A lysine near the start of the target's chain stands out in this site, because most of what surrounds it is small or greasy. The target is a hotdog-fold thioesterase from Natronoglycomyces albus, possibly one domain of it, and the binder is a nanobody, a single antibody domain that usually grips with three loops. The structures here are computed, not measured, and so is every verdict on binding, which rests on how a structure prediction model scored the interface.

Target sequence: MSAGALGKWMGIDAIRADSTGSEARMPVEGNTQPYGLLHGGATAALCETVGSVSAMLHAGPGKIAVGVDLNITHHRPVMDGYIVAKATAAHLGRTSAVYEIVVTTEEEGKRVATARLSCTIMPDPTA

Starting binder sequence: QVQLVESGGGLVRPGGSLRLSCAASGSDITLFNMGWYRQAPGKQRELVARISFVGSTNYADSVKGRFTISRDNAKNAVYLQMNSLKPEDTAVYYCNAENVFNGALEYWGQGTQVTVSS

The two are predicted to dock like this:
């Protein structure tokens, strides 16, 4: 799974990734809502991305990880700079994976959002 | 920044085999979807084979059963085994890497010529 065109549009920059977690950064610039604050949907898309990459790495070849639920709570508005999302595995099973995600401001480490992504692992239908 | 260098191209008779290699440097390819594309004179570049960062593969209909893509992340390399080659496989073959987080981080090699001719 790839963030593809959406990741390009959002300016996502990978920091690290493995099956136990991923970390990526994203600029506020270009991802704002009409009042100039970081759009909550952009934060959610970043969370989905970091969780999904780790879930795919856990699933491995011949399988896919499909997102089932994304829960996100927004704590803090952000007007500039970058945010960082860090996914950490909460459960790595044969048929499911769950990641907890914390989003912070890059410069000061202020909490921006808290999320959880749950995925189902199934055979790759295109394999 | 990733640099990709293809090798293994050449002249081969119809029915022959070649193995292309793509050596990557500057960053490891673990978090990249990798692929081989080809472009014949006067034609548009077309996908030949892709291998995702988790190892899943996809092939153009015209090469299914004859070509096999593989990756070796430890060697930072991608390969294309080409069997039962036909004159219509004649093209410059390019290695491609696309980052799984951000598709703007896409890199191309300079290409290697494959010529299938009597």
């Amino acid at each position: 799974m790839s963030a593809g065109a959406l990741g390009k549009w959002m300016g996502i920059d990978a920091i690290r990734a493995d099956s136990t977690g991923s970390e990526a950064r994203m600029p506020v610039e270009g991802n704002t809502q009409p009042y100039g604050l970081l759009h909550g949907g952009a934060t959610a898309a970043l969370c989905e991305t970091v969780g999904s990459v780790s879930a795919m790495l856990h699933a491995g070849p011949g399988k896919i990880a499909v997102g089932v639920d994304l829960n996100i709570t927004h704590h803090r508005p952000v007007m500039d700079g970058y945010i960082v999302a860090k996914a950490t595995a909460a459960h790595l099973g044969r048929t499911s994976a769950v990641y907890e995600i914390v989003v912070t401001t890059e410069e000061e480490g202020k909490r921006v959002a808290t999320a959880r992504l749950s995925c189902t692992i199934m055979p790759d239908p295109t394999a | 920044q990733v640099q990709l260098v293809e090798s293994g191209g050449g002249l081969v008779r119809p029915g022959g085999s070649l193995r292309l290699s793509c050596a990557a440097s500057g960053s490891d390819i673990t978090l990249f979807n990798m692929g081989w594309y080809r472009q014949a004179p006067g034609k548009q570049r077309e996908l030949v084979a892709r291998i995702s960062f988790v190892g899943s593969t996809n092939y153009a209909d015209s090469v299914k059963g004859r070509f096999t893509i593989s990756r070796d992340n430890a060697k930072n390399a991608v390969y294309l085994q080409m069997n039962s080659l036909k004159p219509e496989d004649t093209a410059v073959y390019y290695c491609n890497a696309e980052n799984v987080f951000n598709g703007a981080l896409e890199y191309w090699g300079q290409g290697t010529q494959v010529t299938v001719s009597s």

Numbering runs sequentially along each chain, so the binder's numbers are not those of a standard antibody scheme. The lysine is the target's K8. Nearby lie a nonpolar patch from one helix (V53, M56, L57), the strand D13 to A17, and a loop at P61 and G62. In the starting model, the binder's first loop sets L31 against A17. Its second loop lays F53 and V54 over the helix patch. Its third loop buries F101 among I12, A14, A17, A24, T49, V50 and V53, while N102 rests on G7 and K8 and its side chain hydrogen-bonds to the backbone of I12. This design is the first running best.

Trial 1: flagging D28→S, in the binder's first loop, as probably indistinguishable from the running best. D28 has no steady contact with the target, and neither does S28. Removing a negative charge that touches nothing would be expected to matter little. The running best stays as it is.

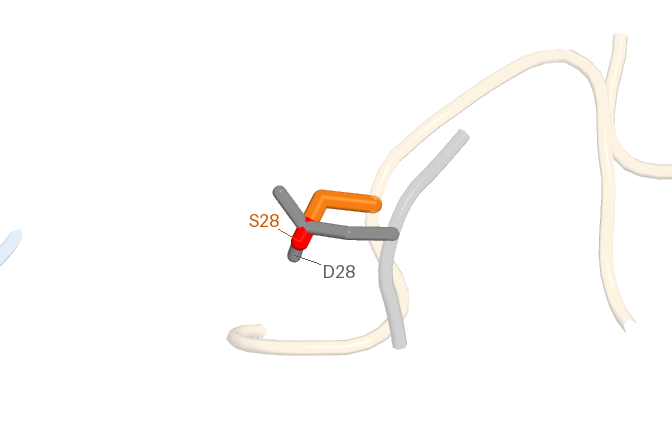
Close-up of D28→S, with the old side chain in gray and the new one in orange; the target's residues would be blue, but none is close enough to be drawn. Throughout, dashed lines are the polar contacts of just the one model drawn; the text goes by what most predictions agree on, which may be fewer bonds.

Trial 2: F53→L is predicted to be a loss for binding. The binder's F53 covers the target's V53, M56 and L57. L53 is also nonpolar, but the model gives it no placement reliable enough to read contacts from. A likely reason is that leucine lacks the flat aromatic ring that covers this patch. F53 stays.

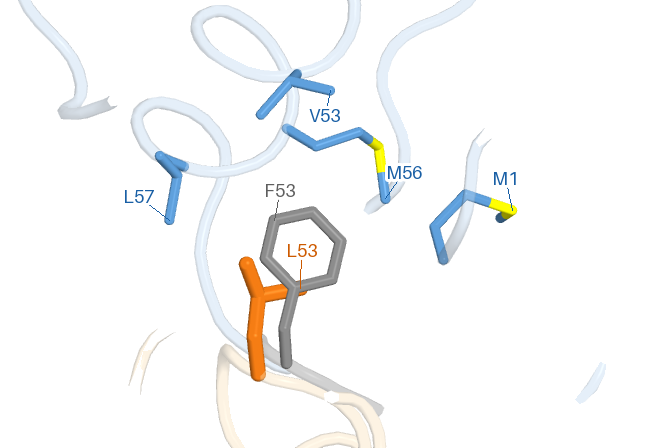
Close-up of F53→L with the target's M1, V53, M56 and L57.

Trial 3: when S56→Y and G103→S are introduced together into the running best, predicted binding is weakened. S56, in the second loop, only grazes P61, G62 and D124. G103, in the third, shares a backbone-to-backbone hydrogen bond with G4. Neither replacement is placed with confidence. Tyrosine is far bulkier than serine and may crowd the loop at P61 and G62, but the trial cannot say which edit does the harm. Neither is kept.

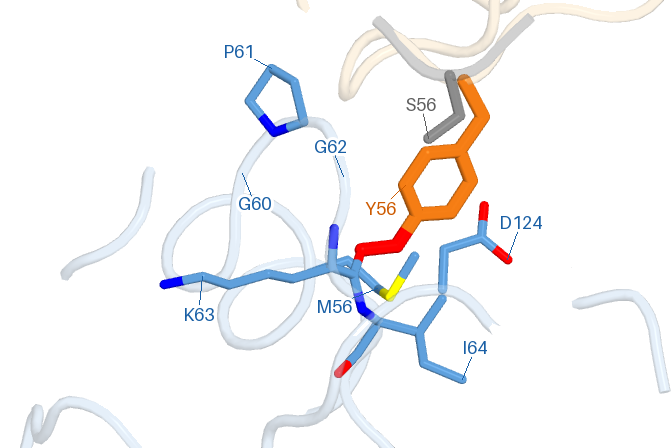
Close-up of S56→Y with the target's P61, G62 and D124 among the residues drawn.

Trial 4: the variant of the binder with L31→G, F53→Y and A104→D engages the target less strongly than the running best does, by prediction. The edits touch three places: L31 against A17, F53 on the helix patch, and A104 beside K8. The model is unsure where any of the new residues sit. Glycine has no side chain with which to replace leucine's contact, which may be part of the loss. An aspartate near K8 might have been expected to help through opposite charge, yet no such benefit shows in the combined result. All three edits are dropped.

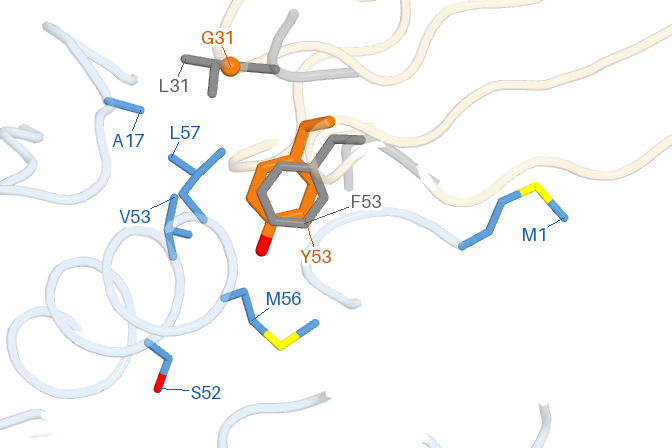
Close-up of F53→Y and L31→G with the target's A17, V53, M56 and L57 among the residues drawn.

Trial 5: the binder with V100→I matches the running best, as far as the model can tell. V100, in the third loop, touches the target's V53, and I100 does the same. Both side chains are branched and nonpolar, so the swap is a mild one. Elsewhere F101 loses its contact with A17 and G103 loses its backbone hydrogen bond with G4, with no clear cost in the ranking. V100 stays.

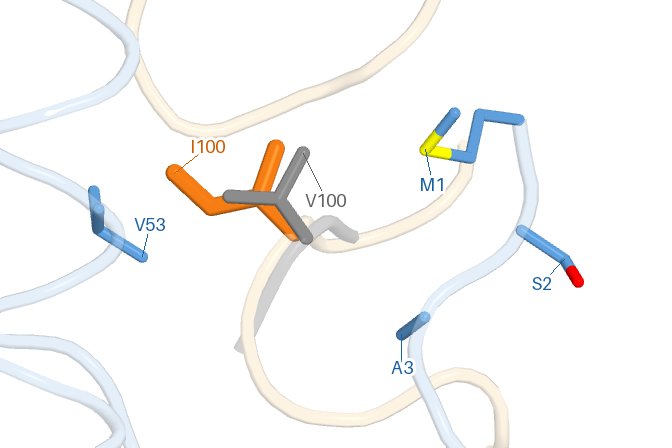
Close-up of V100→I with the target's M1, S2, A3 and V53.

Trial 6: flagging F53→M, V54→S and F101→W as probably looser than the running best. All three positions make nonpolar contacts: F53 and V54 over M56 and L57, and F101 in its pocket between strand and helix. None of the replacements gets a dependable position. Serine is polar and small where valine met greasy side chains, which may contribute, but the three effects cannot be separated. The running best is unchanged.

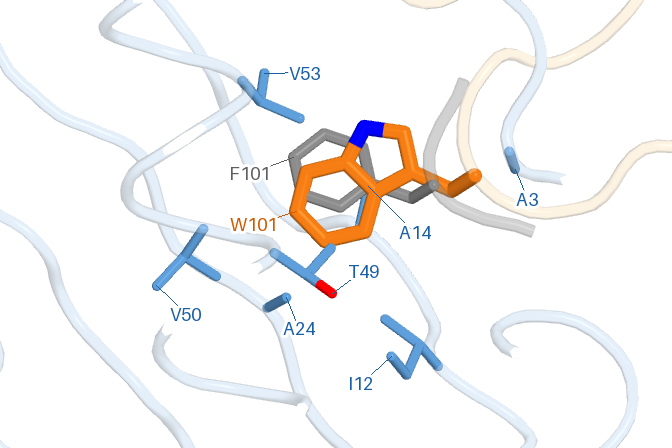
Close-up of F101→W with the target's I12, A14, T49 and V53 among the residues drawn.

Trial 7: S56→I is predicted to be a loss for binding. S56 makes only glancing contact with P61, G62 and D124, and the model does not settle on a position for I56. Isoleucine is bulkier and cannot hydrogen-bond through its side chain, so it may suit this exposed loop poorly. S56 stays.

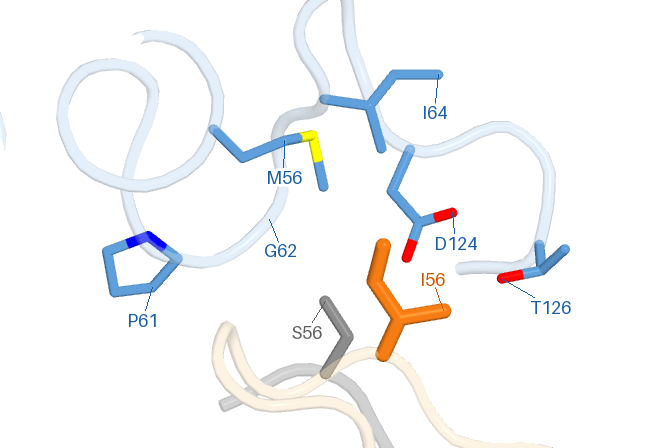
Close-up of S56→I with the target's P61, G62 and D124 among the residues drawn.

Trial 8: when S56→A is introduced into the running best, predicted binding is weakened. Alanine is close to serine in size but lacks the hydroxyl, so lost polarity may matter. The old contacts are too slight to explain the drop by themselves, and A56 has no trustworthy placement to compare. S56 stays again.

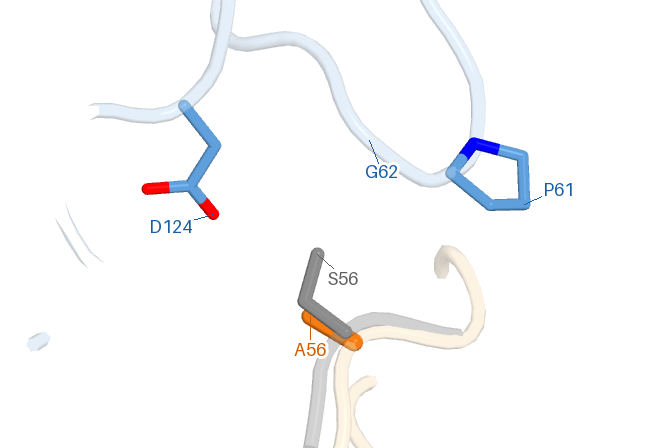
Close-up of S56→A with the target's P61, G62 and D124.

Trial 9: the N102→P variant of the binder engages the target less strongly than the running best does, by prediction. N102 does two jobs in the third loop: it lies against G7 and K8, and its side chain hydrogen-bonds to the backbone of I12. Proline's side chain cannot form a hydrogen bond, which probably accounts for at least part of the loss. The pose of P102 is itself uncertain. N102 stays.

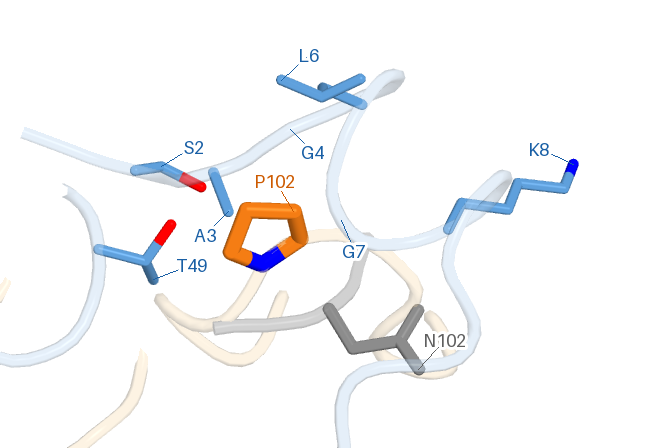
Close-up of N102→P, the variant laid onto the earlier design's pose, with the target's G4, G7, K8 and T49 among the residues drawn.

Trial 10: the binder with G55→A and E98→G underperforms the running best, in the model's estimate. G55, in the second loop, just reaches P61, and E98, in the third, just reaches G4. Contacts this light do not explain the result, and the new residues are not placed clearly enough to help. Nor can the two edits be told apart. Both are dropped.

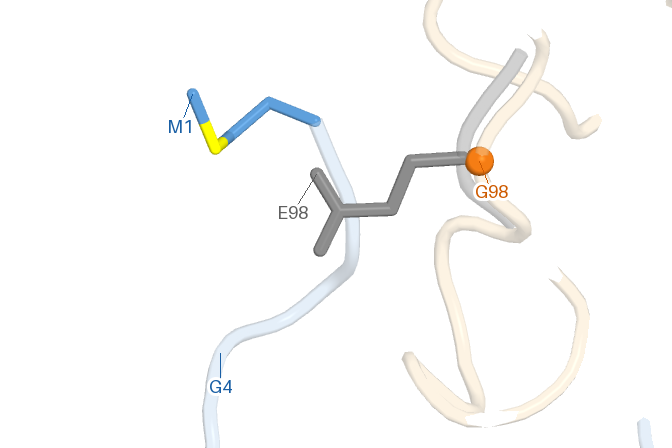
Close-up of E98→G with the target's M1 and G4.

Trial 11: flagging F101→Y as probably looser than the running best. F101 sits among mostly nonpolar target residues, from I12 and A14 to V50 and V53. Tyrosine keeps the ring but adds a hydroxyl, and that polar group is probably unwelcome in such surroundings. The model offers no firm position for Y101. F101 stays.

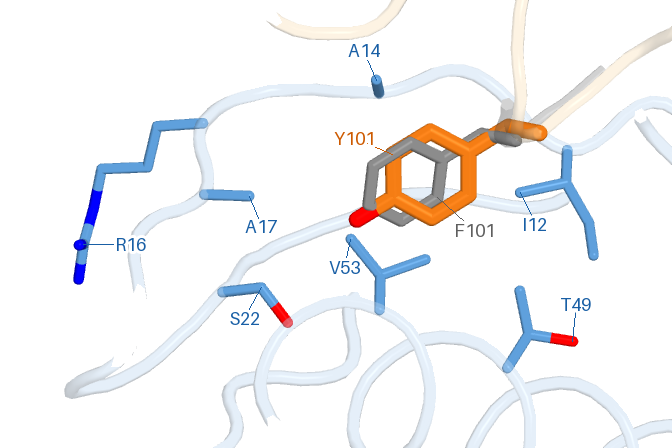
Close-up of F101→Y with the target's I12, A14, A17, T49 and V53 among the residues drawn.

Trial 12: F53→Y and F101→H together are predicted to be a large loss for binding. Both edits put a more polar side chain where phenylalanine met a largely nonpolar surface, a plausible reason for the size of the drop. Neither new residue is confidently placed, and the pair does not show how the damage divides. Both phenylalanines stay.

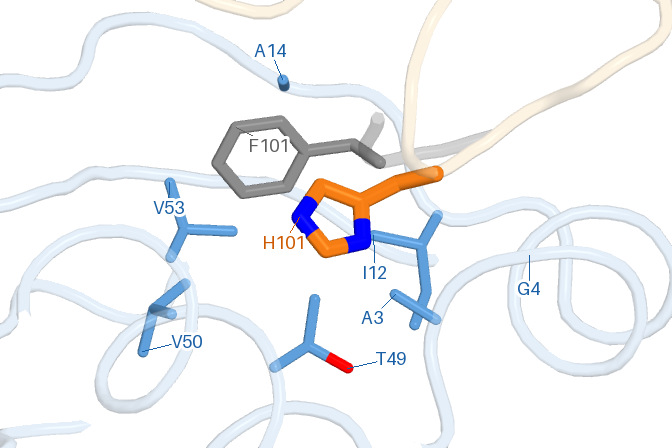
Close-up of F101→H with the target's I12, A14, T49, V50 and V53 among the residues drawn.

Trial 13: when L31→I, S56→N and G103→S are introduced into the running best, predicted binding is improved. I31 keeps the contact with A17, and S103 keeps the backbone hydrogen bond with G4. The visible change is at position 56, where N56 rests against P61 and its side chain hydrogen-bonds to the backbone of G62. Asparagine's larger polar side chain may serve this loop better than serine's, though the three edits are not tested apart. All three carry forward into a new running best.

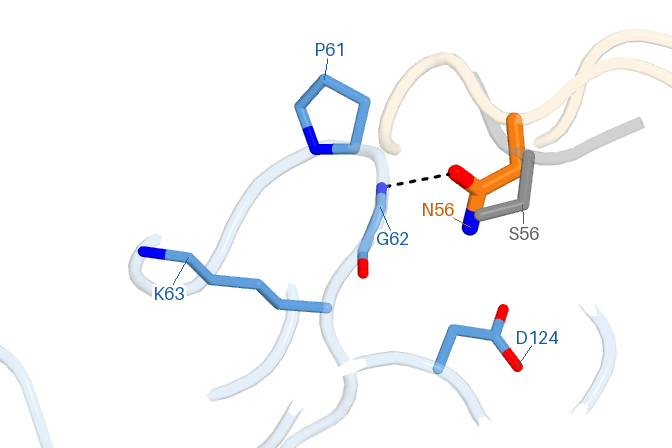
Close-up of S56→N with the target's P61, G62, K63 and D124.

Trial 14: the F101→V variant of the binder engages the target far more strongly than the running best does, by prediction. V101 touches I12, D13, A14 and T49, and gives up A17, A24, V50 and V53. Around it, the side chain of T30 gains a hydrogen bond to the backbone of A17, I31 reaches A14, and F53 reaches the target's V53; V54 loses G60. Valine is smaller than phenylalanine but still nonpolar, and the smaller bulk may let neighboring residues settle closer. V101 joins the running best.

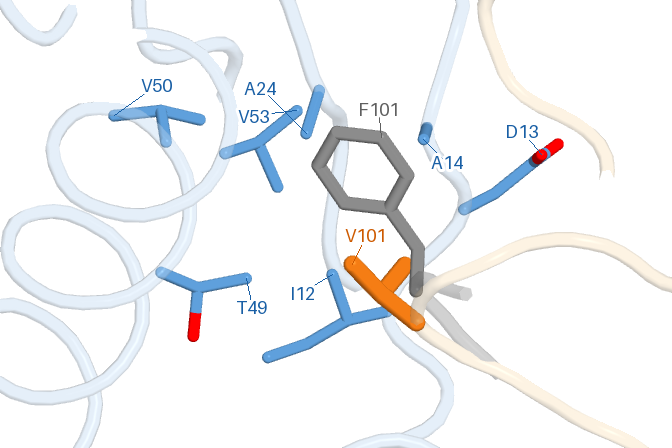
Close-up of F101→V with the target's I12, D13, A14, T49 and V53 among the residues drawn.

Trial 15: the binder with N99→D and L105→Y matches the running best, by the model's reckoning. N99 hydrogen-bonds to D13 and, through its side chain, to the backbone of A14; D99 loses both and merely skims A3. Y105 keeps L105's contact with D13 and adds a hydrogen bond to it. A negative aspartate is a poor neighbor for the negative D13, so Y105 may be offsetting a cost at 99. Contacts also shift in both directions elsewhere, including the loss of T30's hydrogen bond to A17. Neither edit is kept.

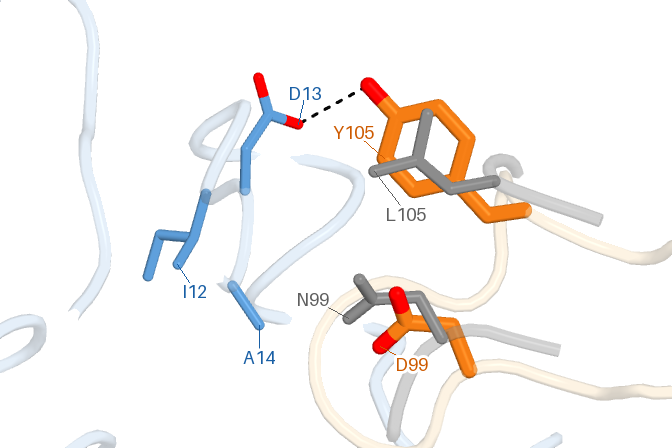
Close-up of L105→Y and N99→D with the target's I12, D13 and A14.

Trial 16: flagging D28→S and I31→S as probably tighter than the running best. I31 lies against A14, I15, R16 and A17. S31 touches fewer of them, A14 and R16, but its side chain hydrogen-bonds to the backbone of A14 and I15. That new polar pairing is a likely reason for the gain. S28 makes only slight contact with I15 and R16, and D28→S alone changed little in the starting design, though the background is now different. T30 also meets A17 and N99 meets A14, while N56 loses its hydrogen bond to G62. Both edits carry forward.

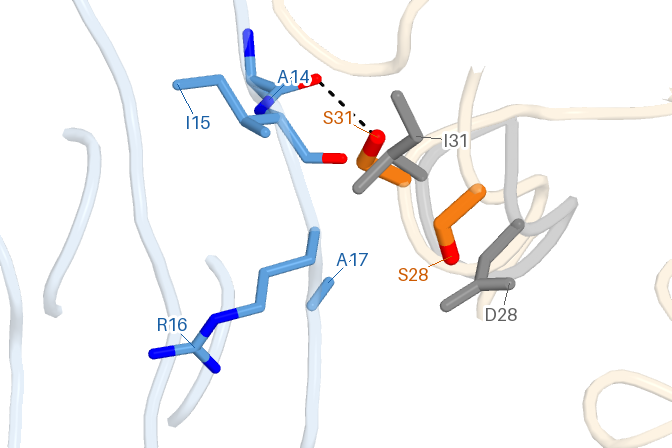
Close-up of I31→S and D28→S with the target's A14, I15, R16 and A17.

Trial 17: E98→D and L105→S together are predicted to be a large loss for binding. E98 only grazes M1, and D98 has no steady contact. L105 rests on D13, and the shorter S105 does not keep that contact. S31 also loses its hydrogen bonds to A14 and I15. Gains by V54 at G60, N56 at G62 and S103 at G4 evidently do not compensate. The shorter side chain at 105 may be the costlier change, but the trial does not isolate it. The running best stands.

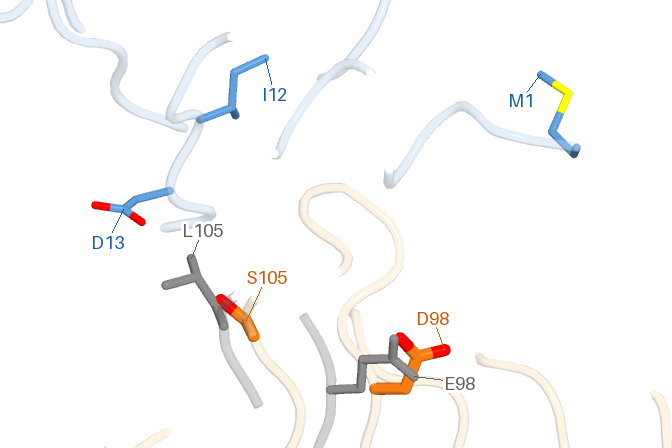
Close-up of L105→S and E98→D with the target's M1, I12 and D13.

The overall best is therefore the design from trial 16, which differs from the start by D28→S, L31→S, S56→N, F101→V and G103→S. It is predicted to bind far better than the starting design, with a confidently modelled interface.

Final binder sequence: QVQLVESGGGLVRPGGSLRLSCAASGSSITSFNMGWYRQAPGKQRELVARISFVGNTNYADSVKGRFTISRDNAKNAVYLQMNSLKPEDTAVYYCNAENVVNSALEYWGQGTQVTVSS

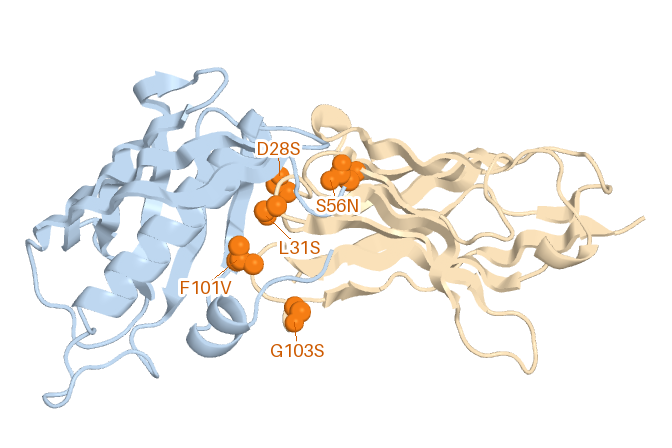
The whole final complex, with the target in pale blue, the binder in pale orange, and the side chains that differ from the start as orange spheres.

What does this target want from a binder? Over the helix patch of V53, M56 and L57, the predictions favor phenylalanine at binder position 53: leucine alone does worse, as do the sets containing tyrosine or methionine. V54 shares that patch, and its one replacement, serine, appears only in a losing set. Beside I12, A14 and T49, they favor a compact nonpolar residue at 101. Valine does far better than phenylalanine, tyrosine alone does worse, and tryptophan and histidine appear only in losing sets.

Along the strand from D13 to A17, the predictions favor small polar side chains that can hydrogen-bond to the backbone: T30, S31 and N99, with the case for S31 resting on a paired edit. Near K8, N102 looks worth keeping for its hydrogen bond to I12, and proline there is best avoided. At P61 and G62, asparagine at 56 looks promising, though it was tested only in company; alanine and isoleucine each do worse alone. Position 100 tolerates valine or isoleucine. At 105, a side chain large enough to reach D13 seems wise, since leucine and tyrosine both touch it and serine does not. What to avoid, then, is polarity against the helix patch, bulk at 101, and the loss of side chains that hydrogen-bond to the strand.